# Substitutions in a nanobody against a phage BON domain protein

The target, a BON domain-containing protein from an uncultured Caudovirales phage: MLAKRYALINADGVVVNCIVGALTPQQEQMILAAENSINGATQILGVEADTAMWIGGSYTDGAFIAPPAPEPLPEPLPEVITEPEI

The starting nanobody: QVQLQESGGGLVQAGGSLRLSCAGSGRTLNPLFMAWFRQAPGKEREFVSSIFWEDGLTVYRDSVKGRFTIARDNAANAVYLQMNSLKPEDTAVYYCAALTRNAPFDYWGQGTQVTVSS

Co-folded model of the target and the binder:
């Protein structure tokens, strides 16, 4: 059985989901319809199992583009500890 | 009118397991496929897994593949979702849905809460 991955892509070219399955073309369209109702996906694209793709990234001109780097997490507040004598 | 009912949710520690069940109440449902979705607070509902009724083919969101297993009940229009190696990010209300012959999903359950503590 061939394991495949699929990107679900919305009208803005944003990857809204990544799934694993071995879908027939009819099953692809059924999944696309289900995803459209939830996240607005308009395209389902089968890719090789090792293809780099990212939820929140883009699919443009046949290429997946990583999303912008996430904002750094806020630094944790310092714990209340005994102040150094210095 | 058929109504789906989820069960099996609860509170579990990270690394733990839960098994969700979904069955129709009322008349027999004849789905094309059934699926699990989830919605965490402040987030959009997202696809988790589905199973096609005719050939039993399964689909998983990438992030749950290998941890979650969807299966169907041979005797009923029912499915369950075995969730192993649970993580805090799996915390959500889980919904069962069925597609019978119309796009999009025609039937939804009320949801079952899954809470995974760290």
């Amino acid at each position: 059985m061939l394991a495949k991955r699929y990107a679900l892509i919305n009208a803005d070219g944003v990857v809204v989901n990544c799934i694993v399955g071995a879908l027939t073309p009819q099953q692809e369209q059924m999944i696309l319809a289900a995803e459209n109702s939830i996240n607005g996906a308009t395209q389902i694209l089968g890719v090789e199992a090792d293809t780099a793709m990212w939820i929140g990234g883009s699919y443009t001109d046949g290429a997946f583009i990583a999303p912008p780097a996430p904002e750094p997490l806020p630094e944790p507040l310092p714990e209340v500890i005994t102040e150094p004598e210095i | 009118q058929v109504q789906l009912q989820e069960s099996g949710g609860g509170l579990v520690q990270a690394g733990g397991s839960l098994r969700l069940s979904c069955a129709g109440s009322g008349r027999t449902l004849n789905p094309l496929f059934m699926a699990w979705f989830r919605q965490a607070p402040g987030k959009e509902r997202e696809f988790v897994s589905s199973i096609f009724w005719e050939d039993g083919l399964t689909v998983y969101r990438d992030s749950v593949k290998g941890r979650f297993t969807i299966a169907r009940d041979n005797a009923a229009n029912a499915v369950y979702l075995q969730m192993n190696s649970l993580k805090p990010e799996d915390t959500a209300v889980y919904y069962c849905a069925a597609l019978t012959r119309n796009a999009p999903f025609d039937y939804w359950g009320q949801g079952t809460q899954v809470t995974v503590s760290s």

Residues are numbered sequentially along each chain, without an antibody numbering scheme. All structures and binding effects described here are computed, not measured.

The site combines a helical face of the target (Q27, M30, I31, A34, E35, I38) with a strand (N17 to G21) and the adjoining loop (A22, L23). The nanobody's CDRs lie mostly against the helix, while its framework meets both helix and strand. Each mutant is compared with the reference, the best design up to that point.

## L57T

Predicted affinity rises with L57T. In CDR2, L57 packs against target A22, whereas threonine rests against Q27; binder F52 also loses its contact with L23. A small polar side chain plausibly suits the glutamine neighbour. This mutant becomes the reference.

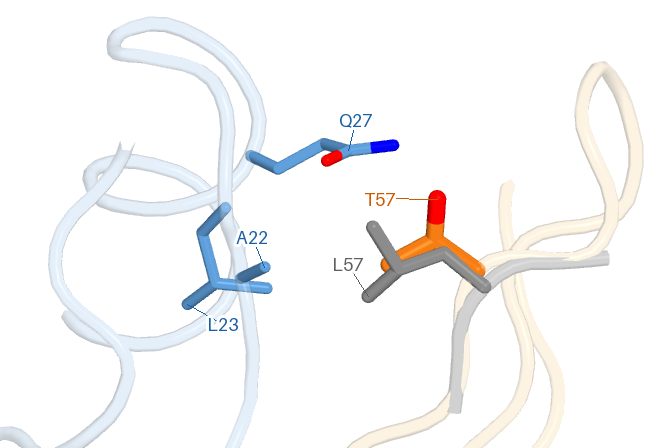
L57T near target A22, L23 and Q27, with the old side chain gray, the new one orange and target residues blue. These views use one predicted model apiece and draw its polar contacts as dashes; some don't hold up in repeat predictions, and the text doesn't count them.

## F52R and T58A

With F52R and T58A, a much weaker binder is expected, and no reliable complex emerges. F52, in CDR2, covers target Q27, M30 and I31, while T58 only grazes V20 and G21. A charge on that largely nonpolar patch is the likelier problem, though the pair is not separated.

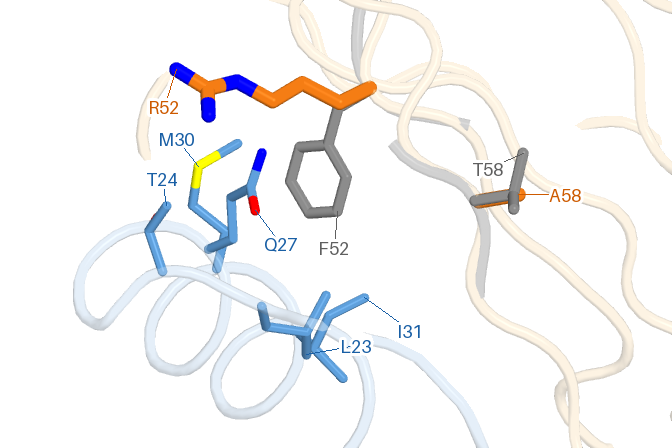
F52R and T58A overlaid on the reference pose, with target Q27, M30 and I31.

## F52Y and T58L

Combining F52Y with T58L lowers predicted affinity. Tyrosine keeps target Q27 and M30 but loses I31, and position 58 stays peripheral. New contacts elsewhere, including a hydrogen bond from binder T57 to Q27, evidently do not compensate.

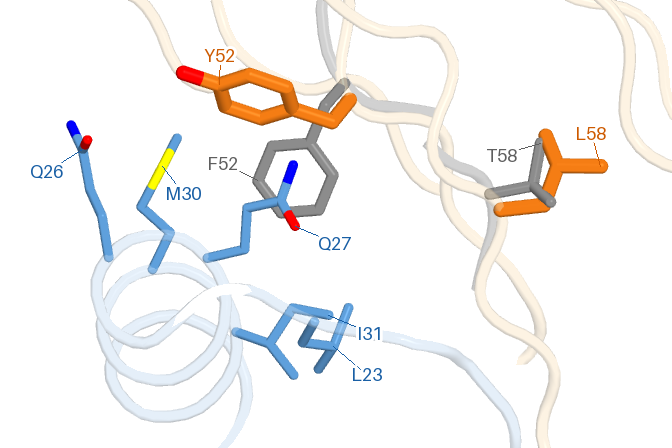
F52Y and T58L, with target Q27, M30 and I31.

## S50D and F52Y

Predicted affinity falls sharply for S50D with F52Y, and the model cannot place the nanobody with confidence. Binder S50 sits at the edge of target I31, so aspartate may bring a charge against nonpolar surface, on top of any cost of the tyrosine.

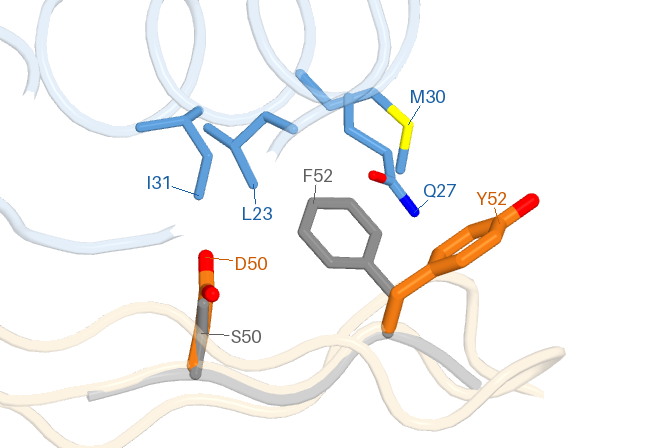
S50D and F52Y overlaid on the reference pose, near target M30 and I31.

## L32Y, F52L, D55N and T57S

The mutant carrying L32Y, F52L, D55N and T57S is expected to bind far more weakly, with no dependable pose. In the reference, L32 of CDR1 and F52 pack against target M30, and D55 and T57 engage Q27. With all of these altered, no single substitution can be blamed.

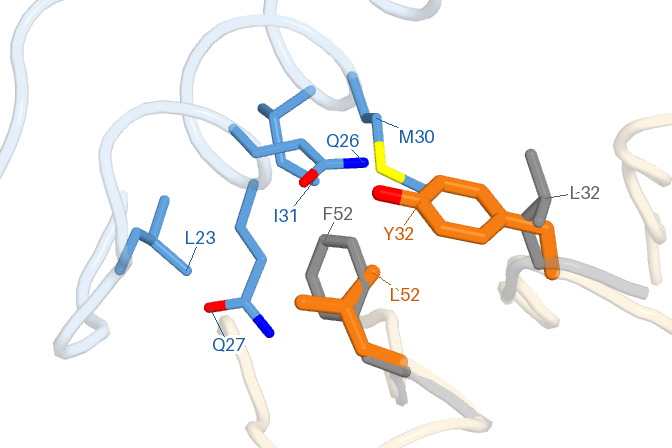
L32Y and F52L overlaid on the reference pose, near target Q27, M30 and I31.

## D55E

D55E leaves predicted affinity about level. The longer side chain gives up the hydrogen bond to target Q27, but binder T57 forms one instead, which may offset the loss. The reference keeps D55.

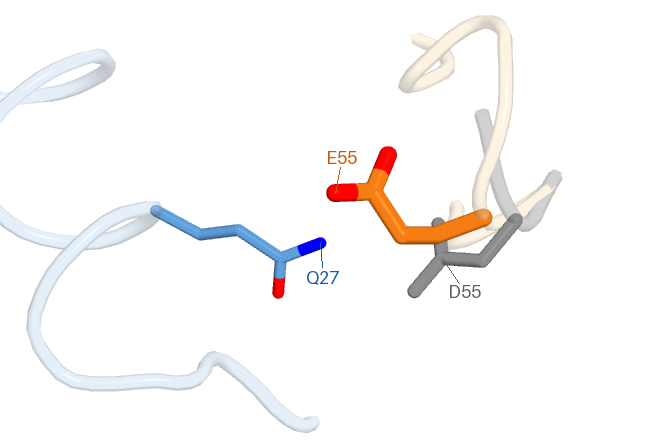
D55E beside target Q27, with the old binder overlaid on the new pose.

## L32I, S50P, F52L and F105Y

A large drop in predicted affinity follows L32I, S50P, F52L and F105Y, and the docking becomes uncertain. The original residues line the target helix from Q27 to A34. Losing the ring at 52 could matter, as could proline distorting the binder's strand at 50.

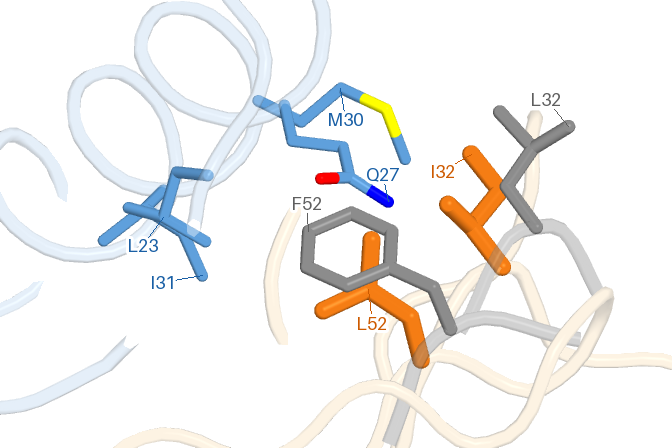
L32I and F52L, with target Q27, M30 and I31.

## N102G and F105L

N102G with F105L is expected to give a stronger binder. In CDR3, F105 packs against target A34, while leucine reaches I38 as well, and binder L99 gains contact with M30. Position 102 makes no lasting contact either way. Leucine may fit the helix better, or glycine may relax the loop. Both substitutions enter the reference.

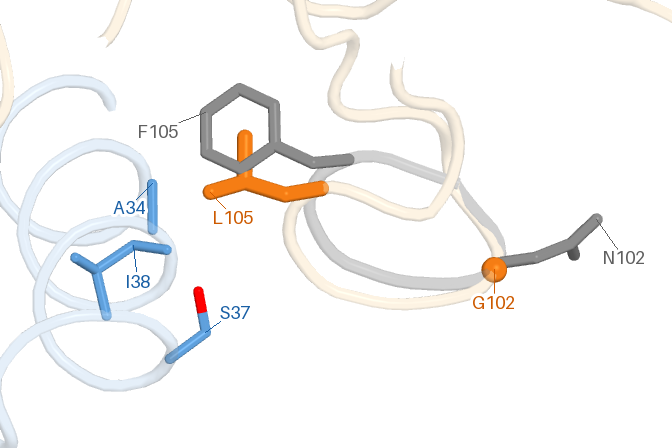
N102G and F105L, with target A34, S37 and I38.

## F33M

Predicted affinity hardly moves with F33M. This CDR1 position trades packing on target M30 and A34 for I31, which binder V59 now also touches. One nonpolar arrangement seems about as good as the other, and the reference is unchanged.

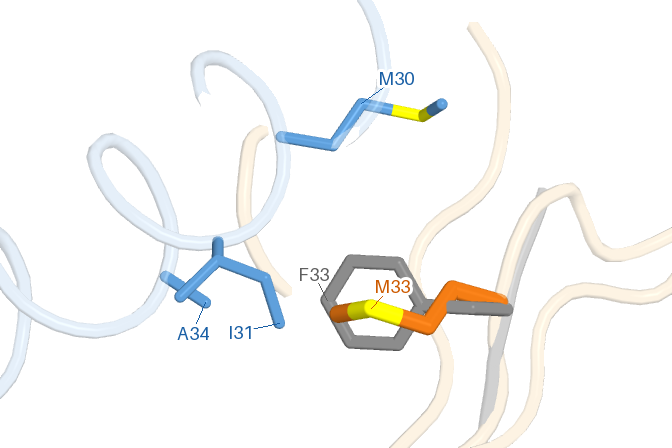
F33M beside target M30, I31 and A34.

## F33M, D55S, L99D and P104F

Together, F33M, D55S, L99D and P104F raise predicted affinity. Serine preserves the hydrogen bond to target Q27, and D99 lies against M30 as leucine did. However, M33 only brushes the helix, position 104 loses target A33, and binder V59 loses L23. These contacts do not explain the gain. All four substitutions are carried into the new reference.

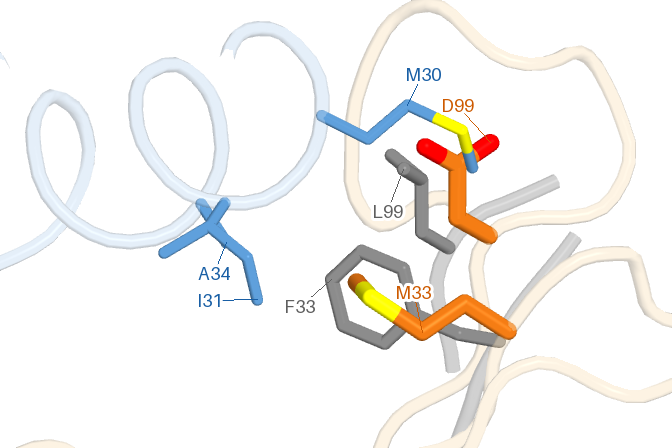
F33M and L99D, with target M30, I31 and A34.

## L105M

L105M makes no appreciable difference to predicted affinity. Methionine packs against target A34 as leucine does, suggesting that either aliphatic side chain serves. Added contacts from binder M33 and V59 bring no net benefit, and L105 stays.

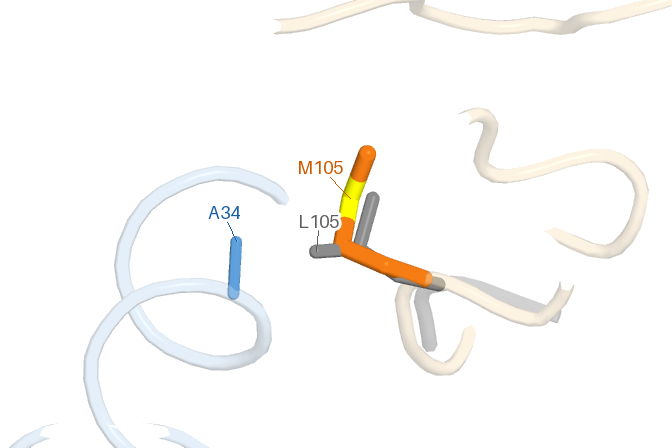
L105M beside target A34.

## D99T

A weaker binder is expected from D99T. Aspartate packs against target M30, whereas threonine scarcely reaches it, although binder F104 gains A33. Since leucine here also contacted M30, side-chain shape may matter more than charge.

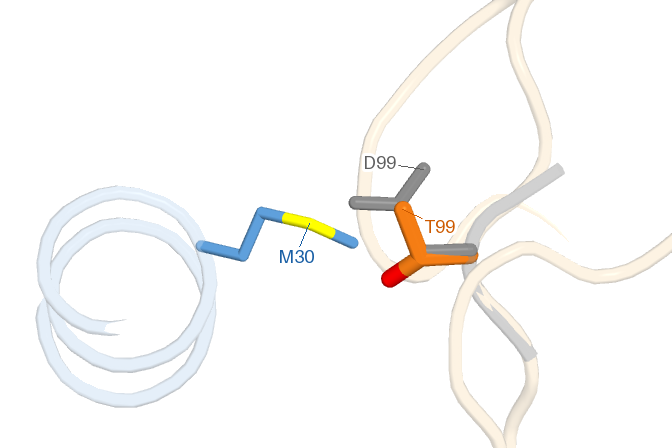
D99T beside target M30.

## V59Y and L105F

Under V59Y and L105F, predicted affinity falls steeply and no convincing pose remains. V59, in CDR2, packs against target I19, and L105 against A34. Rings may crowd either place, but their effects are not separated.

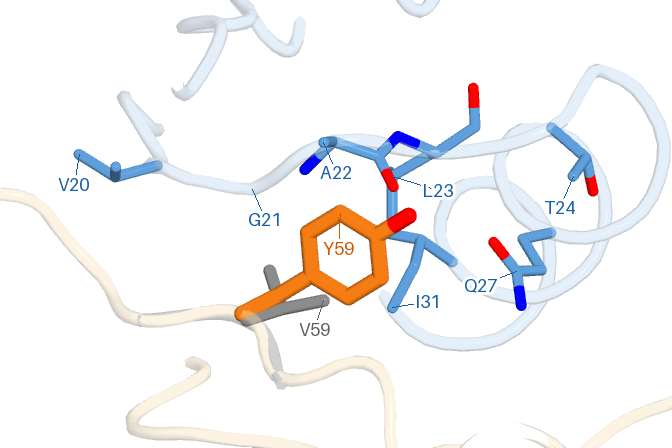
V59Y overlaid on the reference pose, near target V20 to T24, Q27 and I31.

## M33F and L105F

M33F and L105F, both returns to starting residues, make for a much weaker predicted binder. F33 packs against target M30 and A34, more closely than methionine, and F105 keeps A34. Meanwhile binder F47 loses I31 and D99 loses M30. Two rings beside A34 may displace their neighbours in this background, although earlier designs accommodated both.

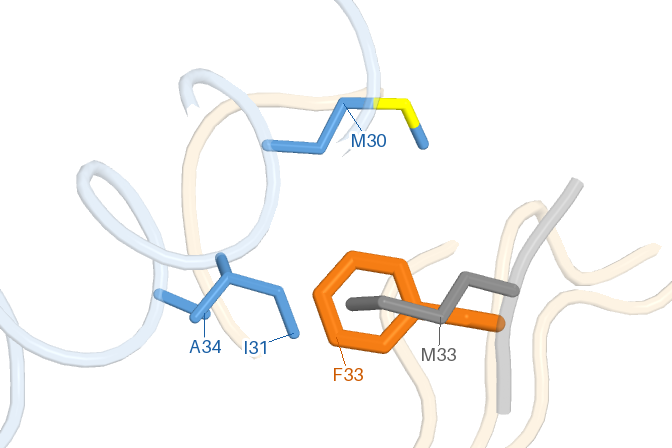
M33F beside target M30, I31 and A34.

## F52S and D99T

Predicted affinity drops heavily with F52S and D99T, leaving no trustworthy complex. Both original residues pack against target M30. D99T alone costs less, so the further loss probably reflects serine's inability to cover Q27, M30 and I31.

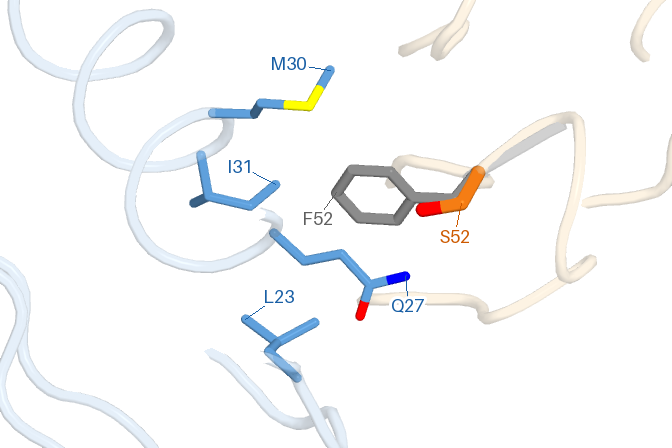
F52S overlaid on the reference pose, with target Q27, M30 and I31.

## S55V and T57Y

S55V plus T57Y is expected to weaken binding greatly, and the binding mode is unresolved. Both positions face target Q27. Valine's side chain cannot hydrogen-bond as serine's does, and tyrosine may be too large for the space threonine occupies.

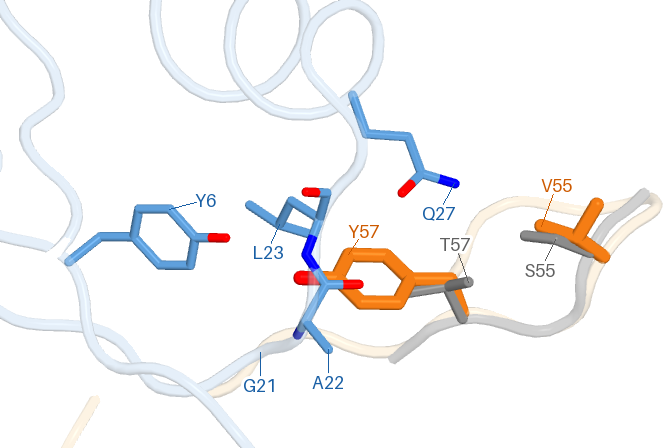
S55V and T57Y overlaid on the reference pose, near target A22, L23 and Q27.

## F52Y

On its own, F52Y causes a large fall in predicted affinity, with no secure placement on the target. Only a hydroxyl is added, so the fit against target Q27, M30 and I31 appears to leave little room for extra length or polarity. The milder loss alongside T58L suggests that the cost depends on context.

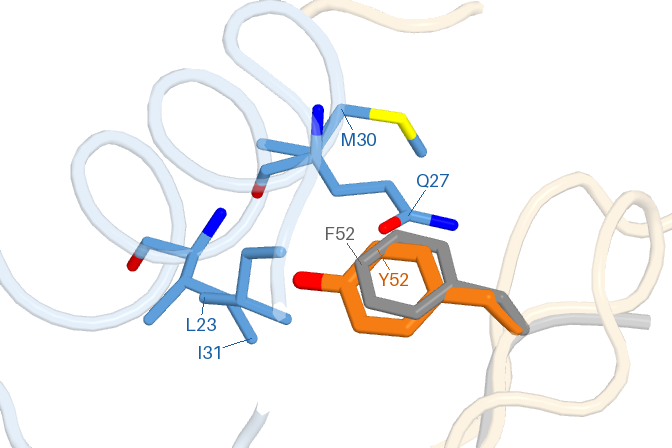
F52Y overlaid on the reference pose, with target L23, Q27, M30 and I31.

## T57Y and V59R

For T57Y with V59R, the prediction is a far weaker binder without a reliable pose. Compact residues against target Q27 and I19 give way to bulky ones, and arginine brings charge to a nonpolar contact. Either could be responsible.

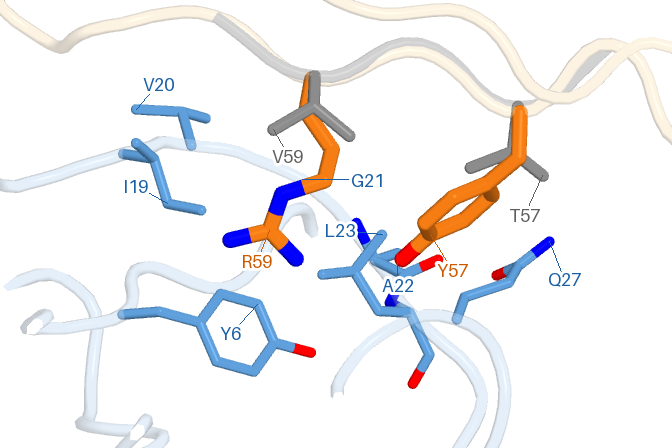
T57Y and V59R overlaid on the reference pose, near target I19 to L23 and Q27.

## F52Y and D99G

Pairing F52Y with D99G sharply lowers predicted affinity, and the complex is again poorly defined. Glycine removes a side chain that packs against target M30, but F52Y alone already produces a loss of this order.

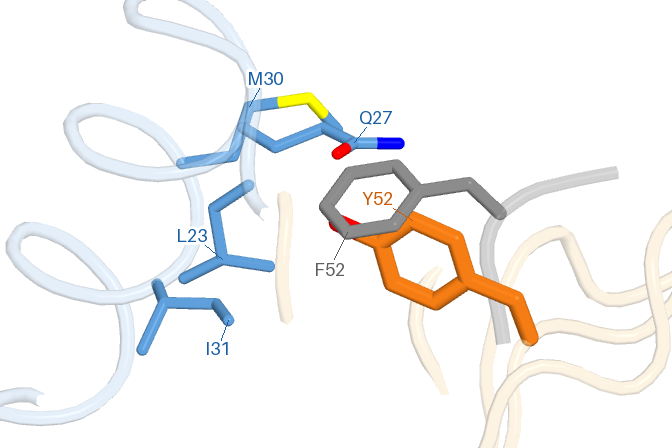
F52Y, with target L23, Q27, M30 and I31.

## What this target wants from a binder

The best design carries F33M, D55S, L57T, L99D, N102G, P104F and F105L. It is expected to be a much stronger binder than the starting nanobody, and its interface is modelled with confidence.

Its sequence: QVQLQESGGGLVQAGGSLRLSCAGSGRTLNPLMMAWFRQAPGKEREFVSSIFWESGTTVYRDSVKGRFTIARDNAANAVYLQMNSLKPEDTAVYYCAADTRGAFLDYWGQGTQVTVSS

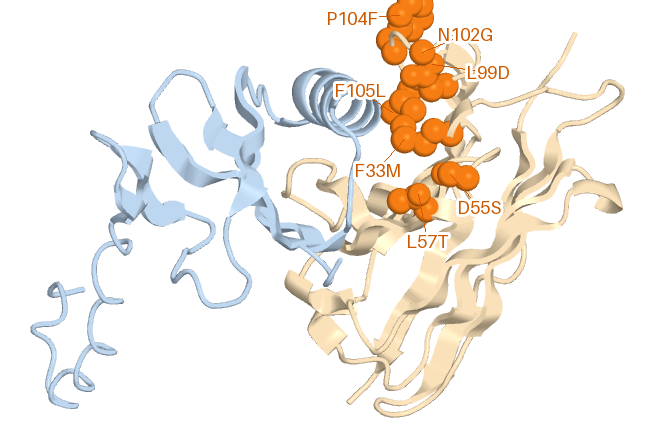
The final complex, with the target pale blue, the binder pale orange and the changed side chains as orange spheres.

The predictions favor phenylalanine at binder position 52, covering target Q27, M30 and I31. Every mutant that replaces it fares worse, although only tyrosine is tested alone. Beside Q27 they favor threonine over leucine at 57 and accept serine, aspartate or glutamate at 55. They also favor keeping contact with M30 at 99, where aspartate beats threonine, and leucine or methionine at 105 against A34. L32 on target M30 and V59 on I19 are retained, though both are varied only in combinations.

The framework supplies the rest of the modelled interface and is never substituted. Binder F37, R45 and W108 pack against target I38, F47 against I19, I31 and E35, and K65 against V20. Binder Y60 and D62 form backbone hydrogen bonds with target V20 and C18, R61 hydrogen-bonds to N17, and D62 makes a salt bridge with R5.

The predictions argue against replacing F52 or restoring phenylalanine at both 33 and 105 in the final design. Less directly, they also disfavor bulky residues at 57 and 59, and aspartate or proline at 50.